The starting design is a helical minibinder of 91 residues, set against a DUF1367 family protein from an unclassified Caudoviricetes virus. The target sequence may represent just one domain of that protein.

Target: MKVSVIKQHGGVLIPANESEAERMKRFKTGEGYEVEIKQIRNYKFHQKVFAFLNFCFEYHVSRLDCAVHERQFEVFRDELTVNAGYYDEFWTMKGTLRIEAKSISYANMSQEDFEHYYNSLINAAIKLVFNNTKDQSIINQLYAFF

Starting design: EEEYTEEEEESMDLAFKIADLFEEMFRILKQLRRVKRTGEGVEELREMIKKLREQVESFAKKFGDYKGEIDVSELANAFFGVLDEVEEAIQ

Folding the sequences together gives this model.
Amino acid sequence: MKVSVIKQHGGVLIPANESEAERMKRFKTGEGYEVEIKQIRNYKFHQKVFAFLNFCFEYHVSRLDCAVHERQFEVFRDELTVNAGYYDEFWTMKGTLRIEAKSISYANMSQEDFEHYYNSLINAAIKLVFNNTKDQSIINQLYAFF
Amino acid sequence: EEEYTEEEEESMDLAFKIADLFEEMFRILKQLRRVKRTGEGVEELREMIKKLREQVESFAKKFGDYKGEIDVSELANAFFGVLDEVEEAIQ
């Protein structure tokens, strides 16, 4: 599990925002943990990606008329990542093709690669979250029947 | 260690502005939920929508000639579409 942190004086690490702080609640206060720290070159830009993803998810689920699974955000993020062009292809034991979202490491991305990734996510969201037109709906229905 | 050029700073200005617009859109969605649950805050929501439409229009004009990977016109239209849906939801 990866959590974005900010180093404070005295070697203290705090969650980068309230969303990251919420994710840390699964860890018990006073317990010892081993962590690996990687420097994020474009930290401020990474925060904007998370703000973007959170809004897109909230907008998407606000239009659903059903209960939202606790892992639904991860599924949403992965679908958007695949549609942004960031996926791997695998062969199943039955010989069919399986597509999975790439695991994105912000710490290892160059500035240029990260900007391309973020822009690709925005463009995917425009098509899949905001511009859910009749044409897109028709295409989805055709795939479901054919 | 900053590795940003002036061109990268310009691209980051666009990205920060886009993120600001997303944050404002998120506030509008939260206010819409309040209106649906309580019936209160409809006029505040209408004012928020009007204000954000103006911000999206200003954004589209300021960055309309941007030639990077983001289609600013298409993004602006997406924001207008969301605002139209919110406005329709409060009739």

The binder meets a largely helical surface with its first and third helices and a loop. On helix 1, F16 lies against the target's K44 and K48, while F22, M25, F26 and L29 gather around the target's F55, and R33 forms a salt bridge with the target's E58. The loop brings E69 and I70 to the target's H116, N119 and I122. Helix 3 runs past the target's I126, F130 and Y59. All structures here are computed, and every effect described comes from a model's assessment of the interface, not from a measurement.

The first trial makes the mutation E69→H in the binder's loop, and predicted affinity is lower. The glutamate packs against the target's H116 and N119 and hydrogen bonds to both, with a further backbone hydrogen bond to N123. With histidine, the model cannot place the binder reliably. A likely reading is that this polar patch suits a flexible carboxylate better than a ring.

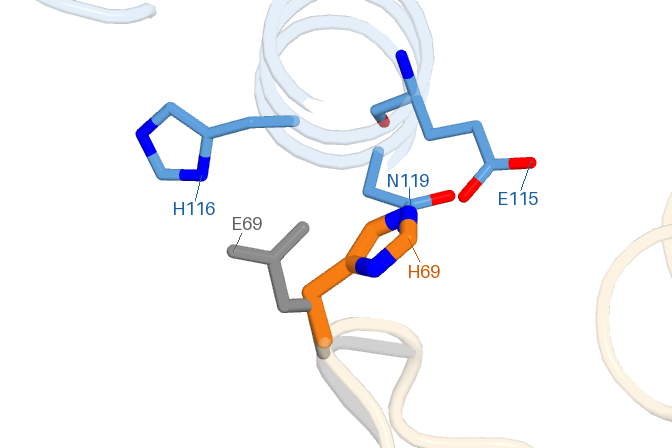
E69→H, laid onto the earlier design's pose beside the target's E115, H116 and N119, with the old side chain gray, the new one orange and target residues blue. Here and below, any dashes link polar atoms that lie close in one sampled model; the discussion ignores those that don't recur across predictions.

At the same position, E69→F also lowers predicted affinity. Phenylalanine offers a broad surface but cannot replace the glutamate's side-chain hydrogen bonds, and again no dependable arrangement of the complex emerges. The starting design remains the current lead.

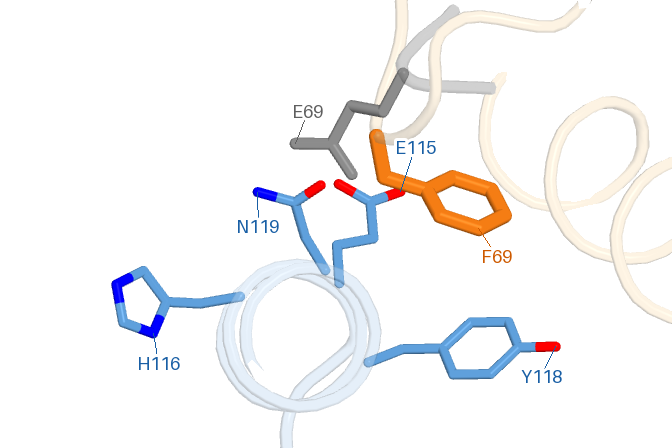
E69→F with the target's E115, H116, Y118 and N119.

The next trial puts V86→F near the end of helix 3. Predicted affinity is much higher. The valine has no consistent contact with the target, whereas phenylalanine reaches both F55 and Y59. The binder's R33 also gains packing against the target's E58 and a hydrogen bond to its backbone. The larger ring probably fills unused space beside two aromatic residues, extending the hydrophobic interface. This variant becomes the current lead.

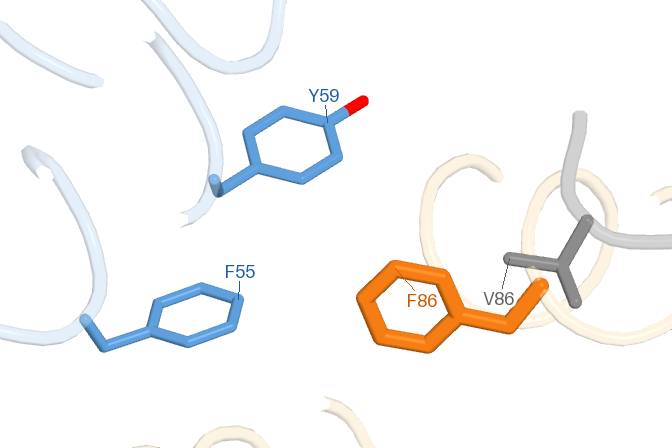
V86→F alongside F55 and Y59 of the target.

Back in the loop, I70→E gives a far lower predicted affinity. Isoleucine rests on the target's N119 and I122, and the glutamate variant has no well-defined binding mode. Pressing a carboxylate against I122 would mean stripping water from a charge, which plausibly accounts for the loss. I70 stays.

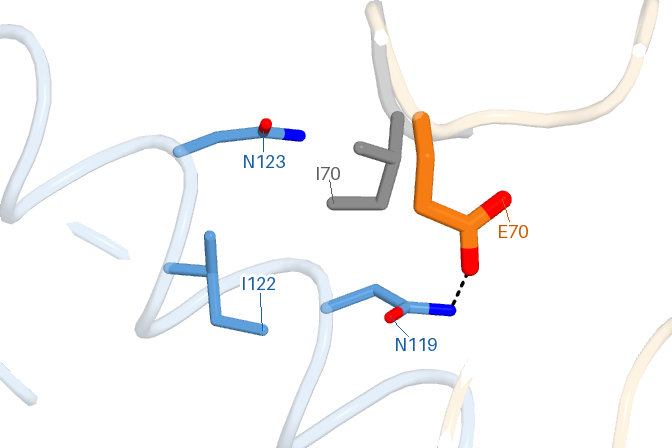
I70→E near the target's N119, I122 and N123.

With L29→K on helix 1, predicted affinity falls sharply. The leucine sits against the target's F55, E58 and Y59. Lysine could in principle pair with E58, but the model finds no convincing placement for this variant. The aromatic neighbors seem to matter more here than the nearby acid, and the leucine is retained.

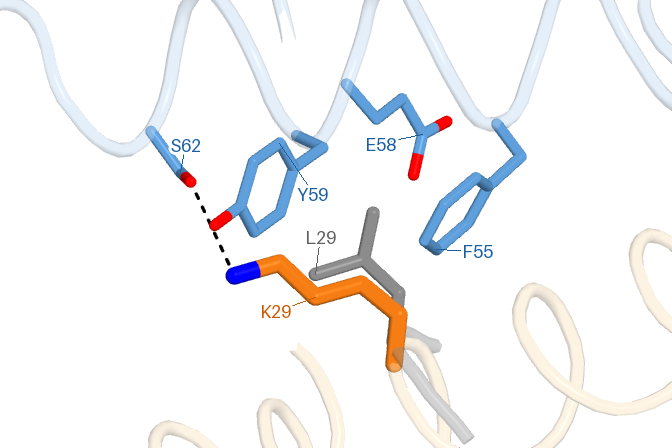
L29→K among the target's F55, E58, Y59 and S62.

M12→W, early in helix 1, leaves predicted affinity essentially unchanged. Methionine only grazes the target's E115, while tryptophan packs against F45 and Q111. These new contacts bring no evident benefit, perhaps because a ring at the rim of the interface stays partly exposed to water. The mutation is not carried forward.

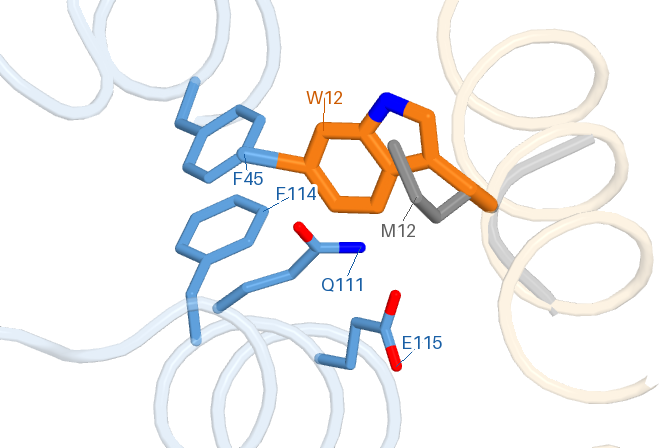
M12→W with the target's F45, Q111, F114 and E115.

At the other end of that helix comes R33→Q, and predicted affinity holds about level. Arginine has a salt bridge, a backbone hydrogen bond and packing with the target's E58, all of which dwindle to a faint touch with glutamine. Exposed charge pairs often contribute little, since water solvates the separated partners well, and that may be the case here. The current lead keeps R33.

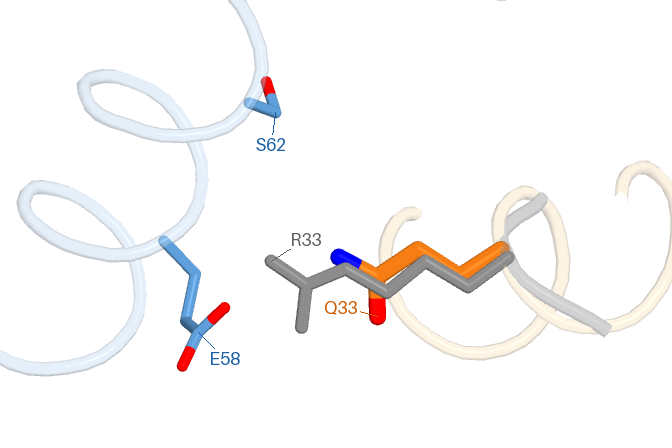
R33→Q beside the target's E58 and S62.

The mutation F26→T, also on helix 1, makes little difference to predicted affinity. In the current lead the ring lies across the target's N54, F55 and E58, but threonine merely brushes A51 and F55. Elsewhere, the binder's A15 gains a backbone hydrogen bond to the target's Y118, and its E23 packs against the target's A51. These gains may offset the lost ring, or the ring may contribute less than its size suggests. F26 is kept.

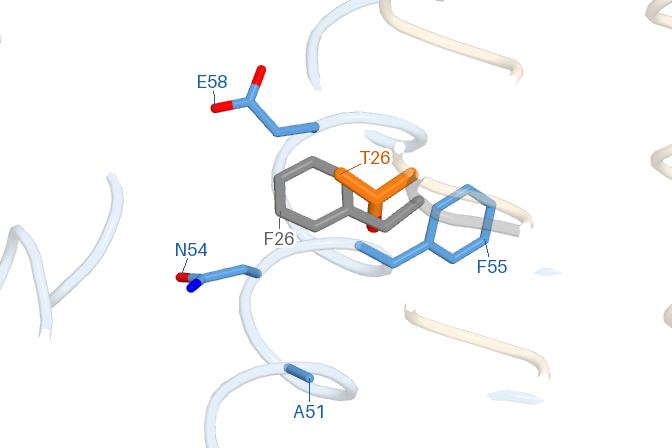
F26→T with A51, N54, F55 and E58 of the target.

On helix 3, A78→G makes predicted affinity much lower. The alanine's methyl group rests on the target's F130, which glycine scarcely reaches. Removing it probably leaves a gap in the hydrophobic packing, and glycine's flexibility may also weaken the helix. The current lead is unchanged.

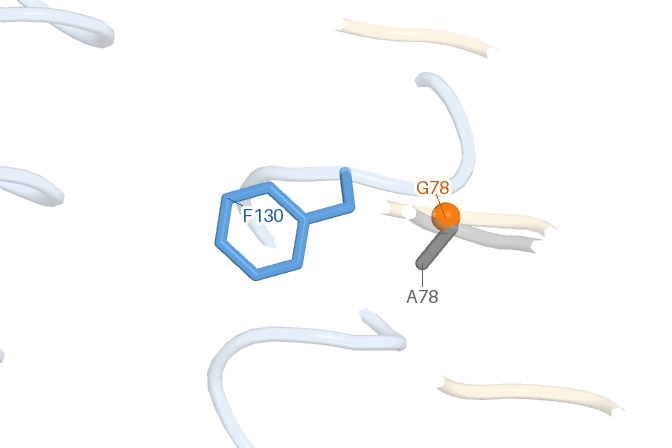
A78→G opposite the target's F130.

Another trial at the loop, I70→M, results in lower predicted affinity. Methionine touches the same target residues as isoleucine, N119 and I122. However, two hydrogen bonds present in the current lead disappear, one from the binder's E69 to the target's N119 and one from the backbone of the binder's A19 to the target's Y118. Being hydrophobic is apparently not enough: a longer, unbranched chain may seat the loop differently. Isoleucine remains.

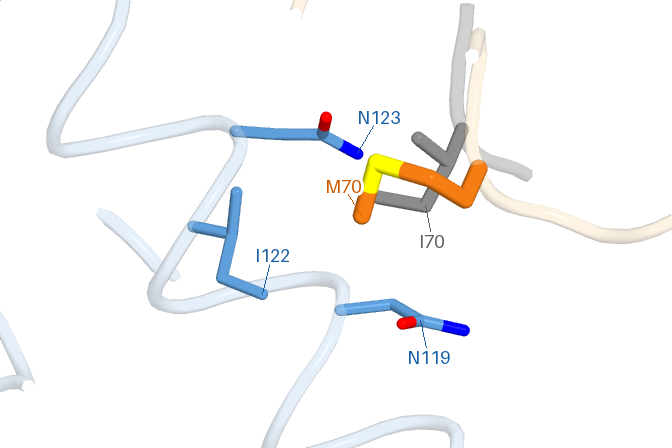
I70→M with the target's N119, I122 and N123.

When helix 1 takes A15→K, predicted affinity goes down. Alanine fits against the target's F45 and Y118. Lysine keeps both contacts and reaches E115, though without forming a salt bridge, and the backbone hydrogen bond between the binder's A19 and the target's Y118 is lost. The long, charged chain may crowd a spot where the helix needs to lie close. It is not adopted.

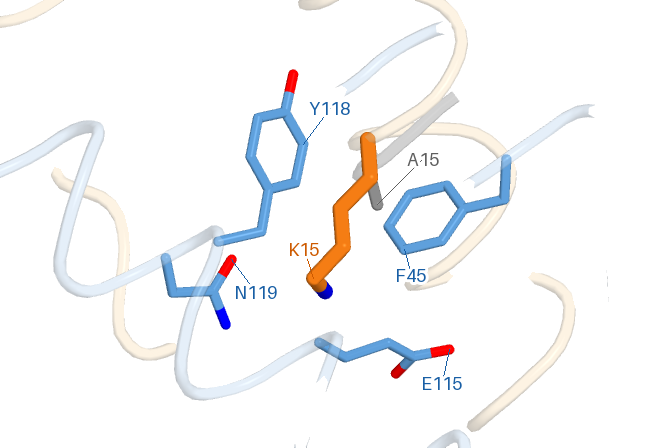
A15→K near the target's F45, E115, Y118 and N119.

A78→F returns to helix 3, and predicted affinity drops steeply. Alanine packs against the target's F130, but with phenylalanine the binder's position becomes uncertain. There are no reliable new contacts to interpret. The simplest inference is that the space beside F130 cannot hold a second ring, and the current lead stands.

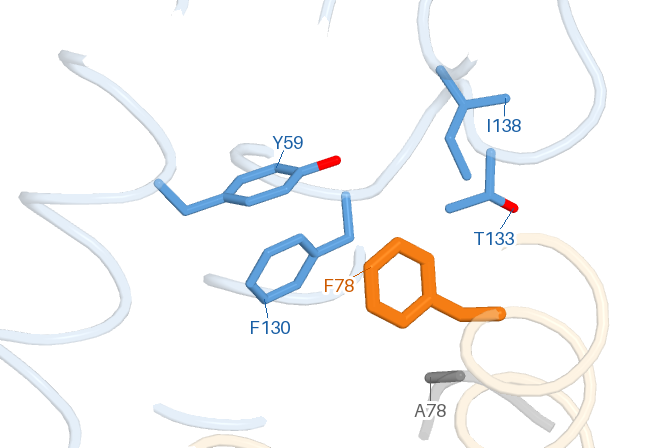
A78→F with the target's Y59, F130, T133 and I138.

With A78→V at that same site, predicted affinity is higher. Valine keeps the contact with the target's F130 and adds one with I126. Farther away, the binder's E2 gains a salt bridge to the target's R41, and the binder's M12 and I18 pack against the target's Q111 and Y118, respectively. Together, the substitutions at position 78 suggest a small hydrophobic hollow that glycine leaves empty, phenylalanine overfills and valine fills better than alanine. The current lead now carries V78 as well as F86.

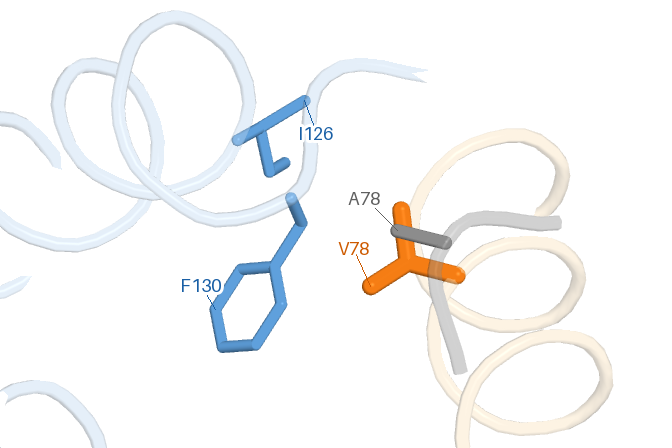
A78→V against the target's I126 and F130.

One turn earlier on helix 3, L75→R yields a much lower predicted affinity. Arginine preserves the leucine's contact with the target's I122 and adds a hydrogen bond to N123. Yet helix 1 shifts its contacts: the binder's F22 picks up the target's I122, its I18 loses both I122 and Y118, and its A19 loses the backbone hydrogen bond to Y118. One new hydrogen bond probably cannot repay the cost of a bulky charge disturbing hydrophobic packing. L75 is retained.

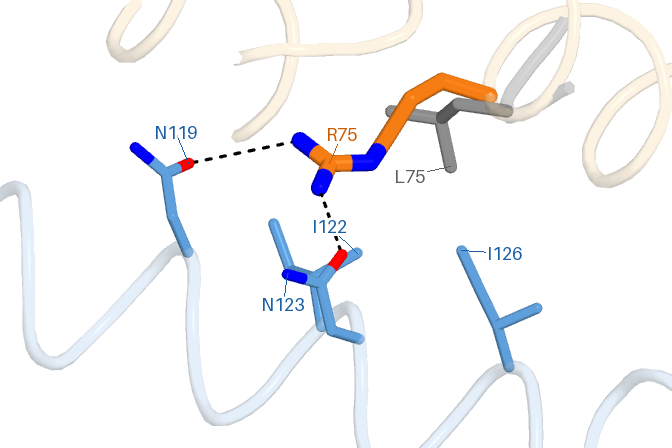
L75→R among the target's N119, I122, N123 and I126.

In the loop, I70→V leaves predicted affinity about where it was. Valine packs against the target's N119 and I122 just as isoleucine does, although the distant salt bridge between the binder's E2 and the target's R41 goes. Set beside glutamate and methionine, this suggests that the position prefers a nonpolar side chain branched close to the backbone. With nothing gained, I70 stays.

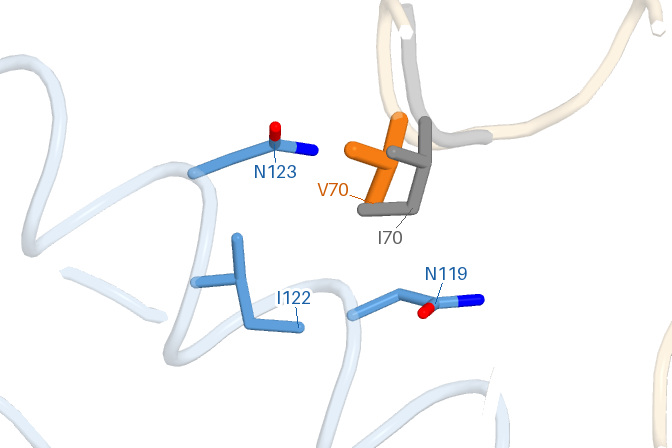
I70→V beside the target's N119, I122 and N123.

The mutation A19→G, in the middle of helix 1, raises predicted affinity. Alanine packs against the target's K48 and Y118, and glycine gives up that packing while keeping the backbone hydrogen bond to Y118. The binder's F16 gains contact with the target's K44 and its E85 forms a salt bridge with the target's R63, while its I18 loses contact with Y118. Removing the methyl may let the helix settle more comfortably, but the contacts do not clearly explain the gain. G19 joins the current lead.

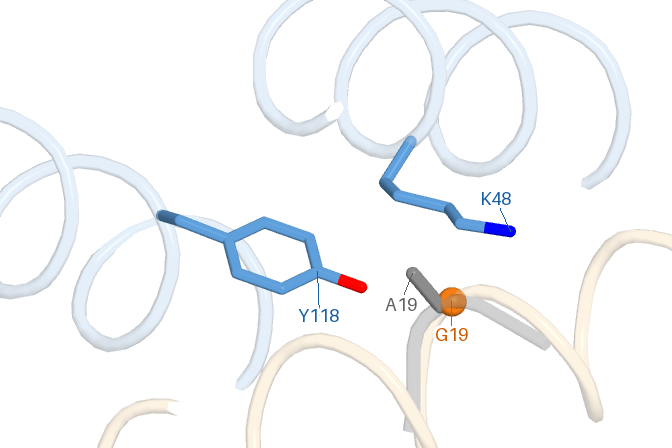
A19→G with the target's K48 and Y118.

Nearby on helix 1, F16→L produces no appreciable change in predicted affinity. Both side chains pack against the target's K44, F45 and K48. The lysines' hydrocarbon stems and the F45 ring appear to accept an aliphatic partner as readily as an aromatic one. The current lead keeps F16.

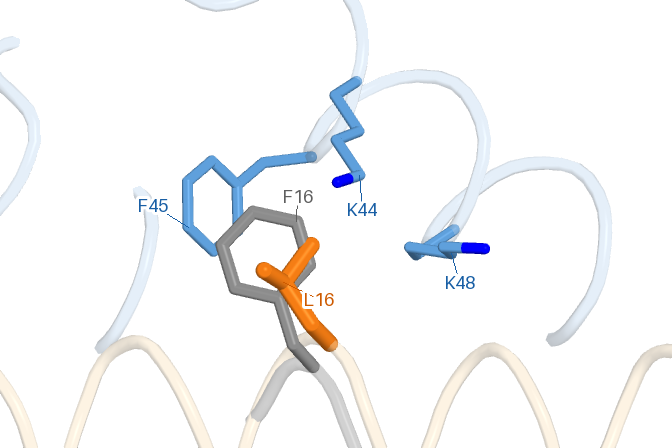
F16→L alongside the target's K44, F45 and K48.

The best design overall therefore carries V86→F, A78→V and A19→G. Its interface is modelled with confidence, and its predicted affinity is much higher than that of the starting design.

Final design: EEEYTEEEEESMDLAFKIGDLFEEMFRILKQLRRVKRTGEGVEELREMIKKLREQVESFAKKFGDYKGEIDVSELANVFFGVLDEFEEAIQ

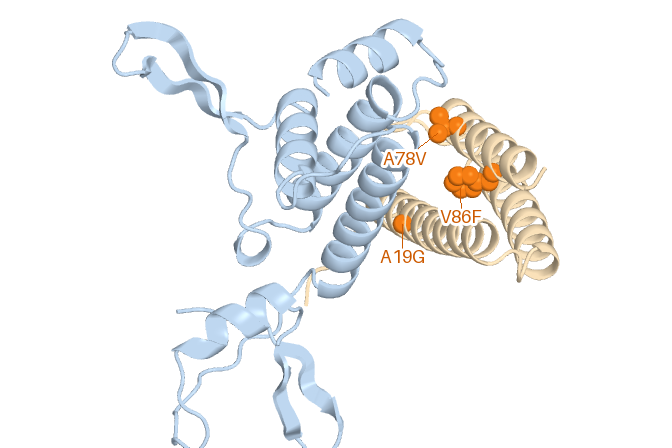
The whole final complex, with the target pale blue, the binder pale orange and side chains that differ from the start shown as orange spheres.

For this target, the predictions favor hydrophobic side chains matched in size to the surface formed by its F55, Y59, I122, I126 and F130. On the binder, that means phenylalanine at 86, valine at 78, leucine at 29 and 75, and isoleucine or valine at 70. The binder's F22 and V82 also pack on this surface, though neither was varied. Glutamate at 69 suits the target's H116 and N119, and small residues, alanine at 15 and glycine at 19, are favored facing the target's Y118. Binder positions 12, 16, 26 and 33 tolerate the substitutions tried.

The predictions argue against charged side chains at binder positions 15, 29, 70 and 75, methionine at 70, rings at 69, and either glycine or phenylalanine at 78. Close fit at each site appears to count for more than simply adding contacts.